# Mutating a minibinder against a PPOX class enzyme

The target was a PPOX class probable F420-dependent enzyme from Actinomycetes, or possibly one domain of it.

Target sequence: MTEYGPGQGPGPKPIGEDDLSRLLGEQQFGVLATTRKSGHPHVSTVIYTWDPDERVVRISTTADRAKVKQLRRDPRAALHASGAGHLSFAVAEGAAELSGVSEEPGDATGRELLAMTPGFDDPADERAFLEQMVKDRRLVIRLRVARLYGTVLAD

Starting minibinder, 67 residues: STIEEIFKKVVRKLLKRKGPGSNISYPDRYEEFKKLHEENPNLDEDLVYGLMLFYMHDYLKEEKEKQ

The predicted pose of the binder on its target:
């Protein structure tokens, strides 16, 4: 039995992690927040994938990018994704790991990068993709999510 | 222009150049996104890369199904 005392009613409902995870998985774009050397926040718009079972946000990047240098120094990060209409949002907060750079077509990093894509119907395109990952010195940012928070509008 | 509008412009330009029903290879898509980034060096390269992978794939699939 749910009970409320005088002057106590249900406040604005925090949504459960299932709703936040669903929102995060429905979006493709987010704002990644990282920390500059100075300690000042850095934000950038990124495309990401969300693995709700492992609780990992993945972002493809190259080894020379500022976000990579920032995360090597301070792995704390958060990803903010808005729902349609901008009234709902989810934040995935945690610590980032960095994969190795892809060094051979089809190596573990290249396969992880490929798994973040819709895939390719033509095997020649898959091969070209894997070769390009090596040429670009591409890697995966894995944000290990410790907290999900945000707001989804209730009906 | 929103991110989606930039996305759609790149996809329309590629489809217009290659023609409807053309097989658009990964190297073709990659070349177009390199050009977009060169023309707009302020855009985050990883964002432009993600646009090439996700939106162009879905849009090209939808356009083929209309043929």
């Amino acid at each position: 039995m749910t009970e409320y005392g005088p002057g106590q009613g249900p406040g604005p409902k925090p949504i459960g992690e299932d709703d936040l995870s669903r929102l995060l998985g429905e979006q493709q774009f987010g704002v990644l927040a990282t920390t500059r050397k100075s300690g000042h926040p850095h934000v950038s718009t990124v495309i990401y994938t969300w693995d709700p079972d492992e609780r990992v946000v993945r972002i493809s990047t190259t080894a020379d990018r500022a976000k990579v240098k920032q995360l090597r120094r301070d792995p704390r990060a958060a990803l903010h994704a808005s729902g349609a209409g901008h009234l709902s949002f989810a934040v995935a907060e945690g610590a980032a790991e960095l994969s190795g750079v892809s060094e051979e077509p089809g190596d573990a990093t290249g396969r992880e990068l490929l798994a973040m894509t819709p895939g390719f119907d033509d095997p020649a395109d898959e091969r070209a993709f894997l070769e390009q990952m090596v040429k670009d010195r591409r890697l995966v940012i894995r944000l290990r999510v410790a907290r999900l928070y945000g707001t989804v509008l209730a009906d | 222009s929103t991110i989606e509008e930039i996305f759609k412009k790149v996809v329309r330009k590629l489809l217009k150049r290659k023609g409807p029903g053309s097989n658009i290879s990964y190297p073709d898509r990659y070349e177009e996104f390199k050009k977009l980034h060169e023309e707009n060096p302020n855009l985050d390269e990883d964002l432009v890369y993600g646009l090439m992978l996700f939106y162009m794939h879905d849009y090209l699939k939808e356009e083929k199904e209309k043929q």

At one end of the target site lay a basic patch of Arg65, Lys67 and Arg138. Phe29 and Ile47 offered a hydrophobic strand surface, and the site continued over the Thr117 to Phe120 loop and a helix carrying Ala128, Phe129 and Met133. The binder met it mainly with helices 2 and 3.

All structures and effects on binding described here came from computation, not experiment. Each design added one mutation to the template, meaning the best design up to that point.

## 1. His57 to Arg

His57, on binder helix 3, rested against the target's Pro118. With Arg there, predicted binding was about the same, and the template kept His. Arg still touched Pro118, hydrogen-bonded to the target backbone at Pro118 and Gly119, and formed a salt bridge with Asp121. The cost of desolvating and ordering a long side chain may have offset those gains.

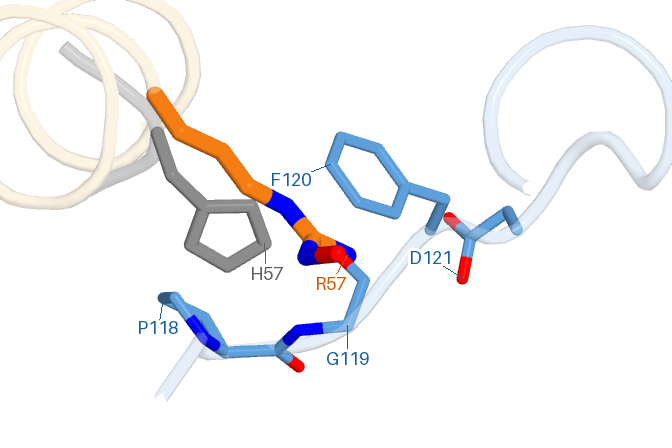
His57 to Arg, with the old side chain in gray, the new one in orange, and target Pro118, Gly119, Phe120 and Asp121 in blue. Throughout, dashed lines are the polar contacts of just the one model drawn; a bond that most other predictions lack is treated as absent in the text.

## 2. Tyr26 to Phe

On binder helix 2, Tyr26 contacted target Phe120, Asp125, Ala128, Phe129 and Gln132, with a backbone hydrogen bond to Asp125. The Phe design was predicted to bind more tightly and became the template. The contacts were unchanged, so they did not explain the gain. Possibly this largely nonpolar pocket preferred a ring with no hydroxyl to desolvate.

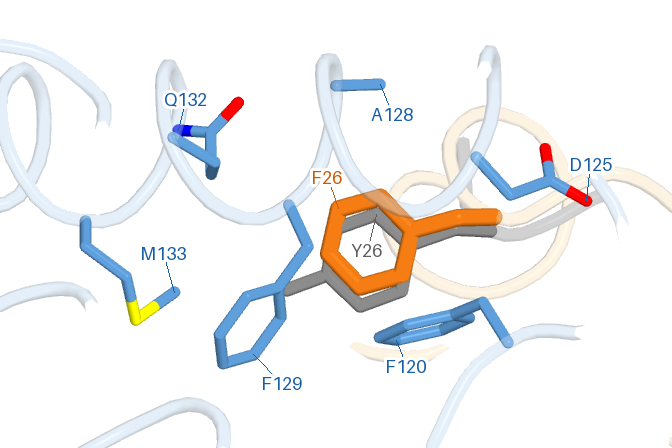
Tyr26 to Phe among target Phe120, Asp125, Ala128, Phe129 and Gln132.

## 3. Tyr49 to Ser

Tyr49 of binder helix 3 lay against target Ser60, Met133 and Arg138. Ser made the design less likely to bind, by the model, and was dropped. It hydrogen-bonded to Arg138, but the ring's packing was gone and binder Asp46 lost its salt bridge to that arginine. Binder Leu53 picked up contacts with Met133 and Arg138, apparently too little to replace the ring.

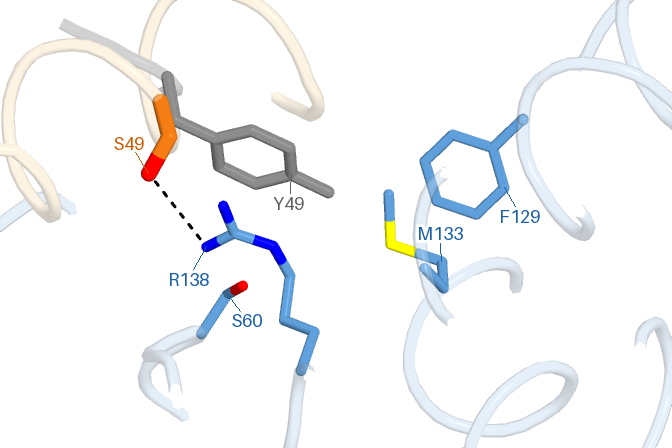
Tyr49 to Ser, with target Ser60, Phe129, Met133 and Arg138.

## 4. Leu53 to Tyr

Leu53, midway along binder helix 3, touched target Thr117 and Phe129. Predicted binding weakened with Tyr, so Leu stayed. Tyr kept those partners and reached Phe120, while the neighboring binder Phe54 traded target Pro118 for Met116. The larger ring may have disturbed the fit against the loop.

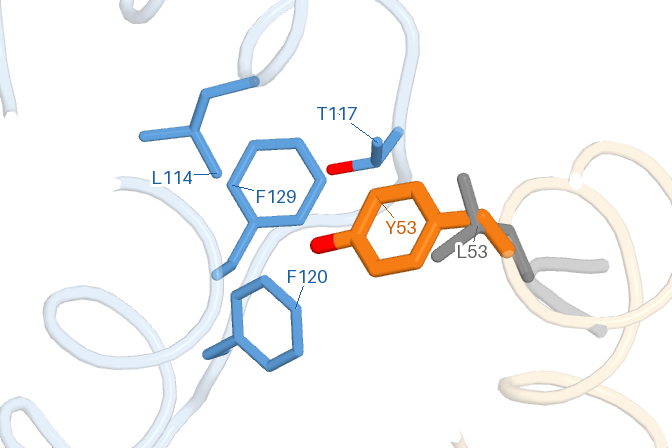
Leu53 to Tyr beside target Thr117, Phe120 and Phe129.

## 5. Asp46 to Tyr

Early in binder helix 3, Asp46 hydrogen-bonded to target Thr61 and formed salt bridges with Arg65, Lys67 and Arg138. The Tyr design was predicted to bind more weakly and was set aside. Tyr also hydrogen-bonded to Thr61 and lay against Val46 and Arg65, but the salt bridges disappeared, as did those of binder Asp44. Packing was probably a poor substitute for negative charge at this basic patch.

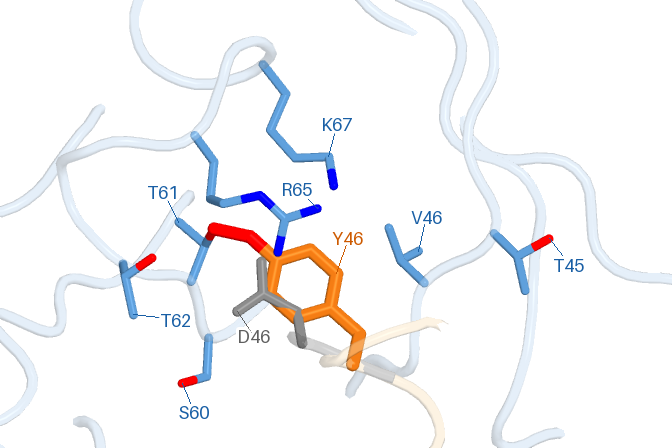
Asp46 to Tyr, with target Val46, Thr61, Arg65 and Lys67.

## 6. His57 to Leu

Leu replaced the binder's His57, which sat against target Pro118. By the model, the design was about as likely to bind as the template, which stayed unchanged. Leu made no lasting target contact, suggesting that the His contact was dispensable in this template.

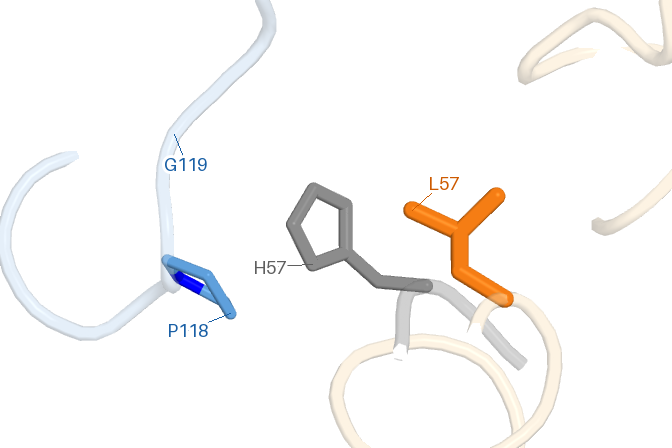
His57 to Leu near target Pro118 and Gly119.

## 7. His57 to Phe

Here the binder histidine beside target Pro118 became Phe. This design was less likely to bind, by the model, and was not kept. The ring spread along the target loop from Thr117 to Phe120, and new contacts appeared elsewhere, including a salt bridge from binder Lys64 to target Asp121. However, binder Leu53 lost target Thr117, and binder Phe54 left target Ile47 and Pro118. The new ring may have competed with its neighbors for the loop.

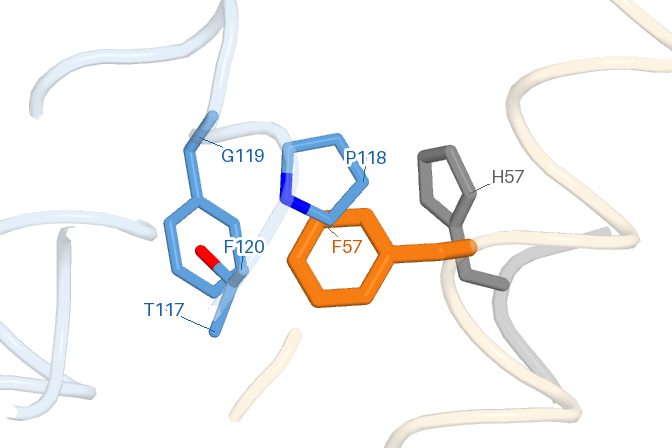
His57 to Phe, with target Thr117, Pro118, Gly119 and Phe120.

## 8. Phe26 to Leu

Binder Phe26 occupied the pocket formed by target Phe120, Asp125, Ala128, Phe129 and Gln132. Swapping it for Leu weakened predicted binding, and Phe was retained. Leu kept the backbone hydrogen bond and most of the packing but no longer reached Gln132. A smaller, branched side chain probably filled this aromatic-lined pocket less well than a flat ring.

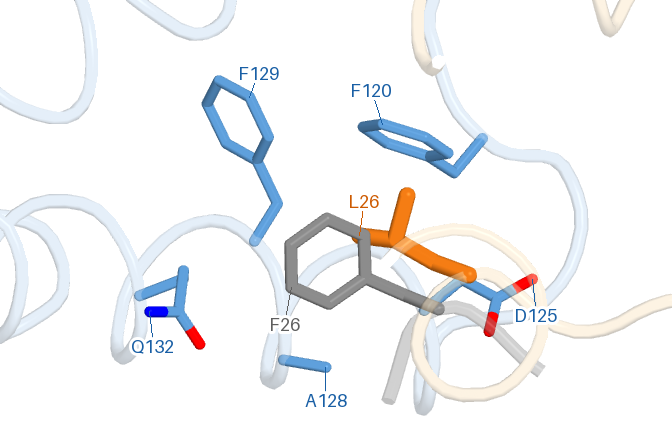
Phe26 to Leu among target Phe120, Ala128, Phe129 and Gln132.

## 9. Leu51 to Phe

Leu51 on binder helix 3 covered the target's strand residues Phe29 and Ile47. Mutation to Phe left predicted binding essentially unchanged and was not carried forward. The ring only grazed Ile47, so close packing at this position may not have been critical.

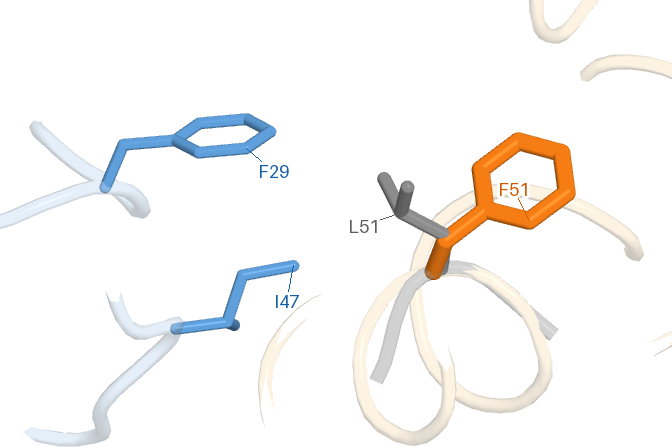
Leu51 to Phe beside target Phe29 and Ile47.

## 10. Phe54 to Trp

The binder's Phe54 contacted target Ile47 and Pro118. The Trp design was predicted to bind about as tightly, and the template kept Phe. Trp lay along target Met116, Thr117 and Pro118 and hydrogen-bonded to the Met116 backbone, but gave up Ile47. It appeared to be an even trade of strand contact for loop contact.

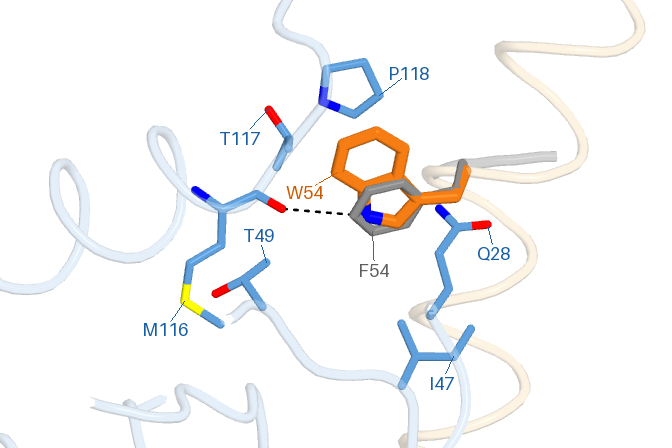
Phe54 to Trp, with target Ile47, Met116, Thr117 and Pro118.

## 11. Glu45 to Pro

Glu45, at the start of binder helix 3, only brushed target Arg65. Pro made binding neither more nor less likely, by the model, so Glu stayed. The Pro ring rested on Arg65 and was probably tolerated because the first turn of a helix does not need its backbone NH groups for helical hydrogen bonds.

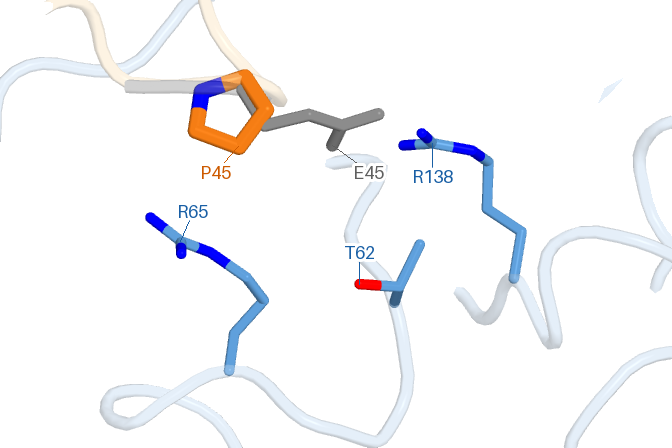
Glu45 to Pro near target Thr62, Arg65 and Arg138.

## 12. Tyr30 to Asn

Tyr30 of binder helix 2 leaned on target Gln132 and hydrogen-bonded to it and to Asp136. Predicted binding held level with Asn, and the template was unchanged. Asn preserved the Gln132 interactions but lost Asp136, which suggested that the bond to Asp136 contributed little.

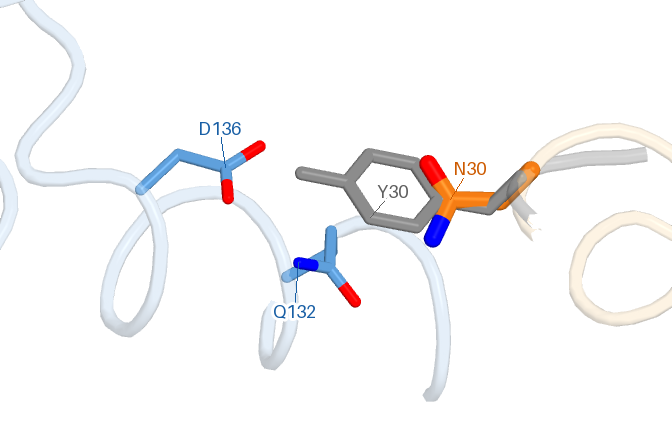
Tyr30 to Asn, with target Gln132 and Asp136.

## 13. Phe26 to Ala

This mutation removed the binder ring that sat among target Phe120, Ala128, Phe129 and their neighbors. The design was far less likely to bind, by the model, and was discarded. The binder could not be placed reliably on the target, so there were no new contacts to interpret. Together with the Leu result, this pointed to Phe26 as an anchor.

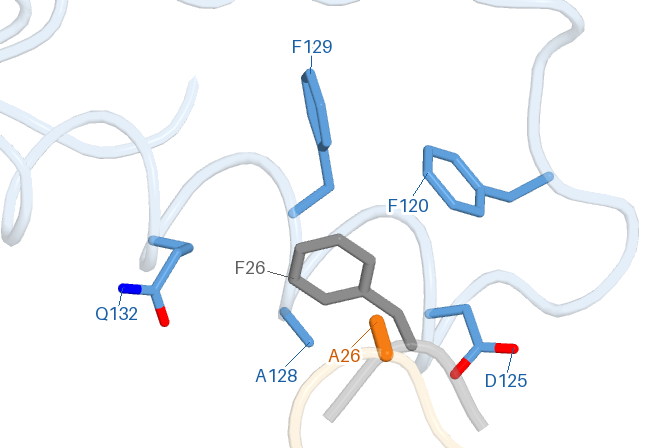
Phe26 to Ala, shown with target Phe120, Asp125, Ala128, Phe129 and Gln132.

## 14. Tyr59 to Ile

Tyr59, late in binder helix 3, had no persistent contact with the target. With Ile, the design was predicted to bind more tightly, and it became the template. Ile had no such contact either, so the interface offered no explanation. An effect on the binder's own packing was one possibility.

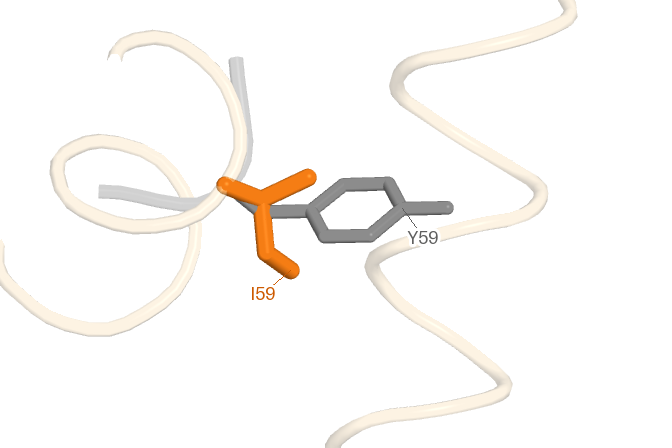
Tyr59 to Ile, with no target residue near enough to draw.

## 15. Tyr49 to Phe

Binder Tyr49, against target Ser60, Met133 and Arg138, lost just its hydroxyl in this design. Predicted binding tightened, and Phe49 joined Phe26 and Ile59 in the template. The ring stayed on Met133 and Arg138 but no longer touched Ser60, and some contacts elsewhere lapsed. Read alongside the Ser mutation, this suggested that the ring was the useful part and the hydroxyl a burden to bury.

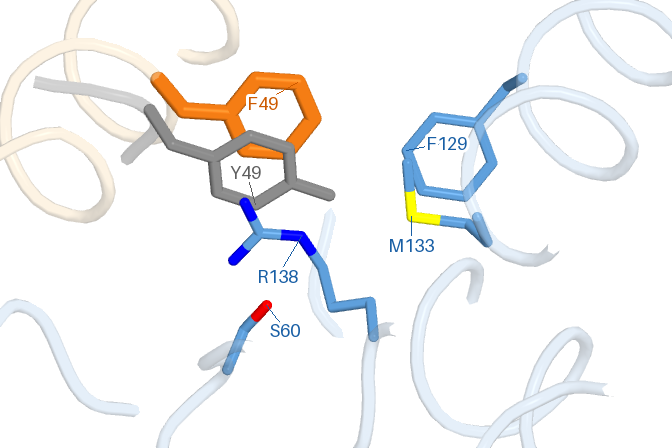
Tyr49 to Phe beside target Ser60, Phe129, Met133 and Arg138.

## 16. Pro27 to Asn

Pro27 on binder helix 2 touched target Ala128. The Asn design was about equally likely to bind, by the model, and was not adopted. Asn hardly reached Ala128, so this small contact probably mattered little.

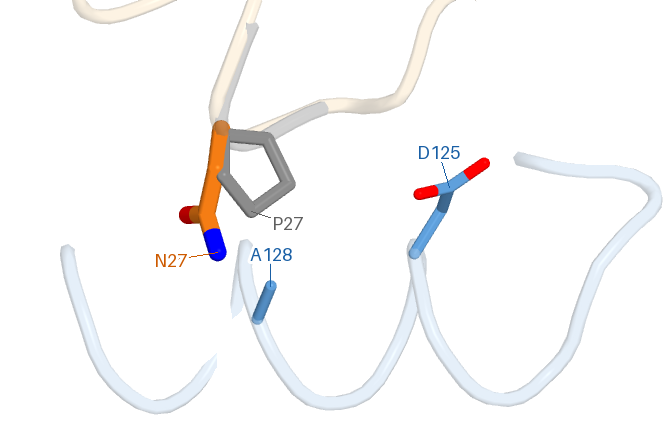
Pro27 to Asn near target Asp125 and Ala128.

## 17. His57 to Leu

Binder His57, still against target Pro118, was again changed to Leu, now in a template carrying Phe49 and Ile59. The design was predicted to bind far more weakly, and His stayed. As in design 6, Leu made no lasting target contact; binder Phe54 also regained target Ile47. These contacts did not account for the large drop. The intervening mutations may have made His57 more important, though neither was tested separately with Leu.

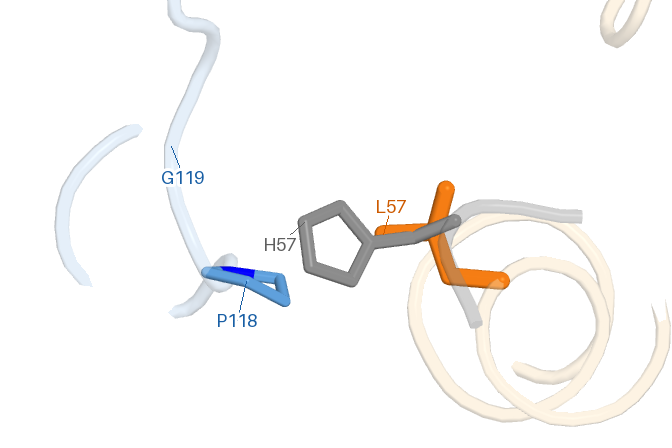
His57 to Leu, shown with target Pro118 and Gly119.

## 18. Lys9 to Asp

Lys9 on binder helix 1 made no stable contact with the target. Reversing its charge had no appreciable effect on predicted binding, and the template kept Lys. Asp did not engage the target either, probably because the position lay too far from the site.

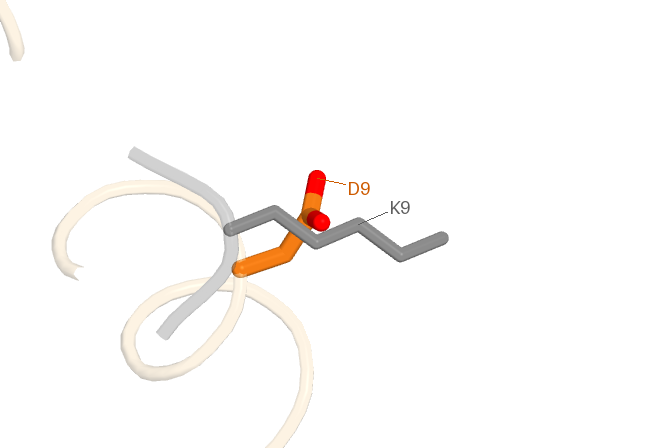
Lys9 to Asp, with no target residue close enough to show.

## The final design

The best was design 15, which combined Tyr26 to Phe, Tyr59 to Ile and Tyr49 to Phe. It was predicted to bind far more tightly than the starting design, and its interface was modelled with confidence.

Final sequence: STIEEIFKKVVRKLLKRKGPGSNISFPDRYEEFKKLHEENPNLDEDLVFGLMLFYMHDILKEEKEKQ

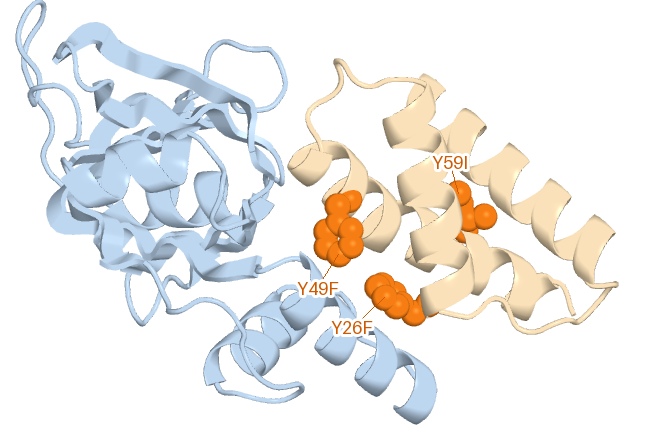
The final complex, with the target in pale blue, the binder in pale orange and the mutated side chains as orange spheres.

## What this target wanted from a binder

The predictions favored plain aromatic rings at binder positions 26 and 49, the first in the pocket beside target Phe120 and Phe129, the second against Met133 and Arg138. Phe did better than Tyr at both, and the smaller residues tried did worse. They also favored an acidic residue, Asp, at binder position 46, facing target Arg65 and Arg138. Binder Leu47, which was never mutated, and Leu51 covered the hydrophobic strand surface.

Along the target's Pro118 loop, the predictions supported keeping binder Leu53 and His57. Tyr at 53 and Phe at 57 were unfavorable despite added contacts, and Leu at 57 was harmless in one template but very costly in another. Binder positions 9, 27, 30, 45, 51 and 54 each tolerated the one mutation tried, and Ile was preferred to Tyr at 59, away from the interface. By the model, the things to avoid were shrinking the rings at 26 and 49, trading the charge at 46 for bulk, and crowding the loop from 53 or 57.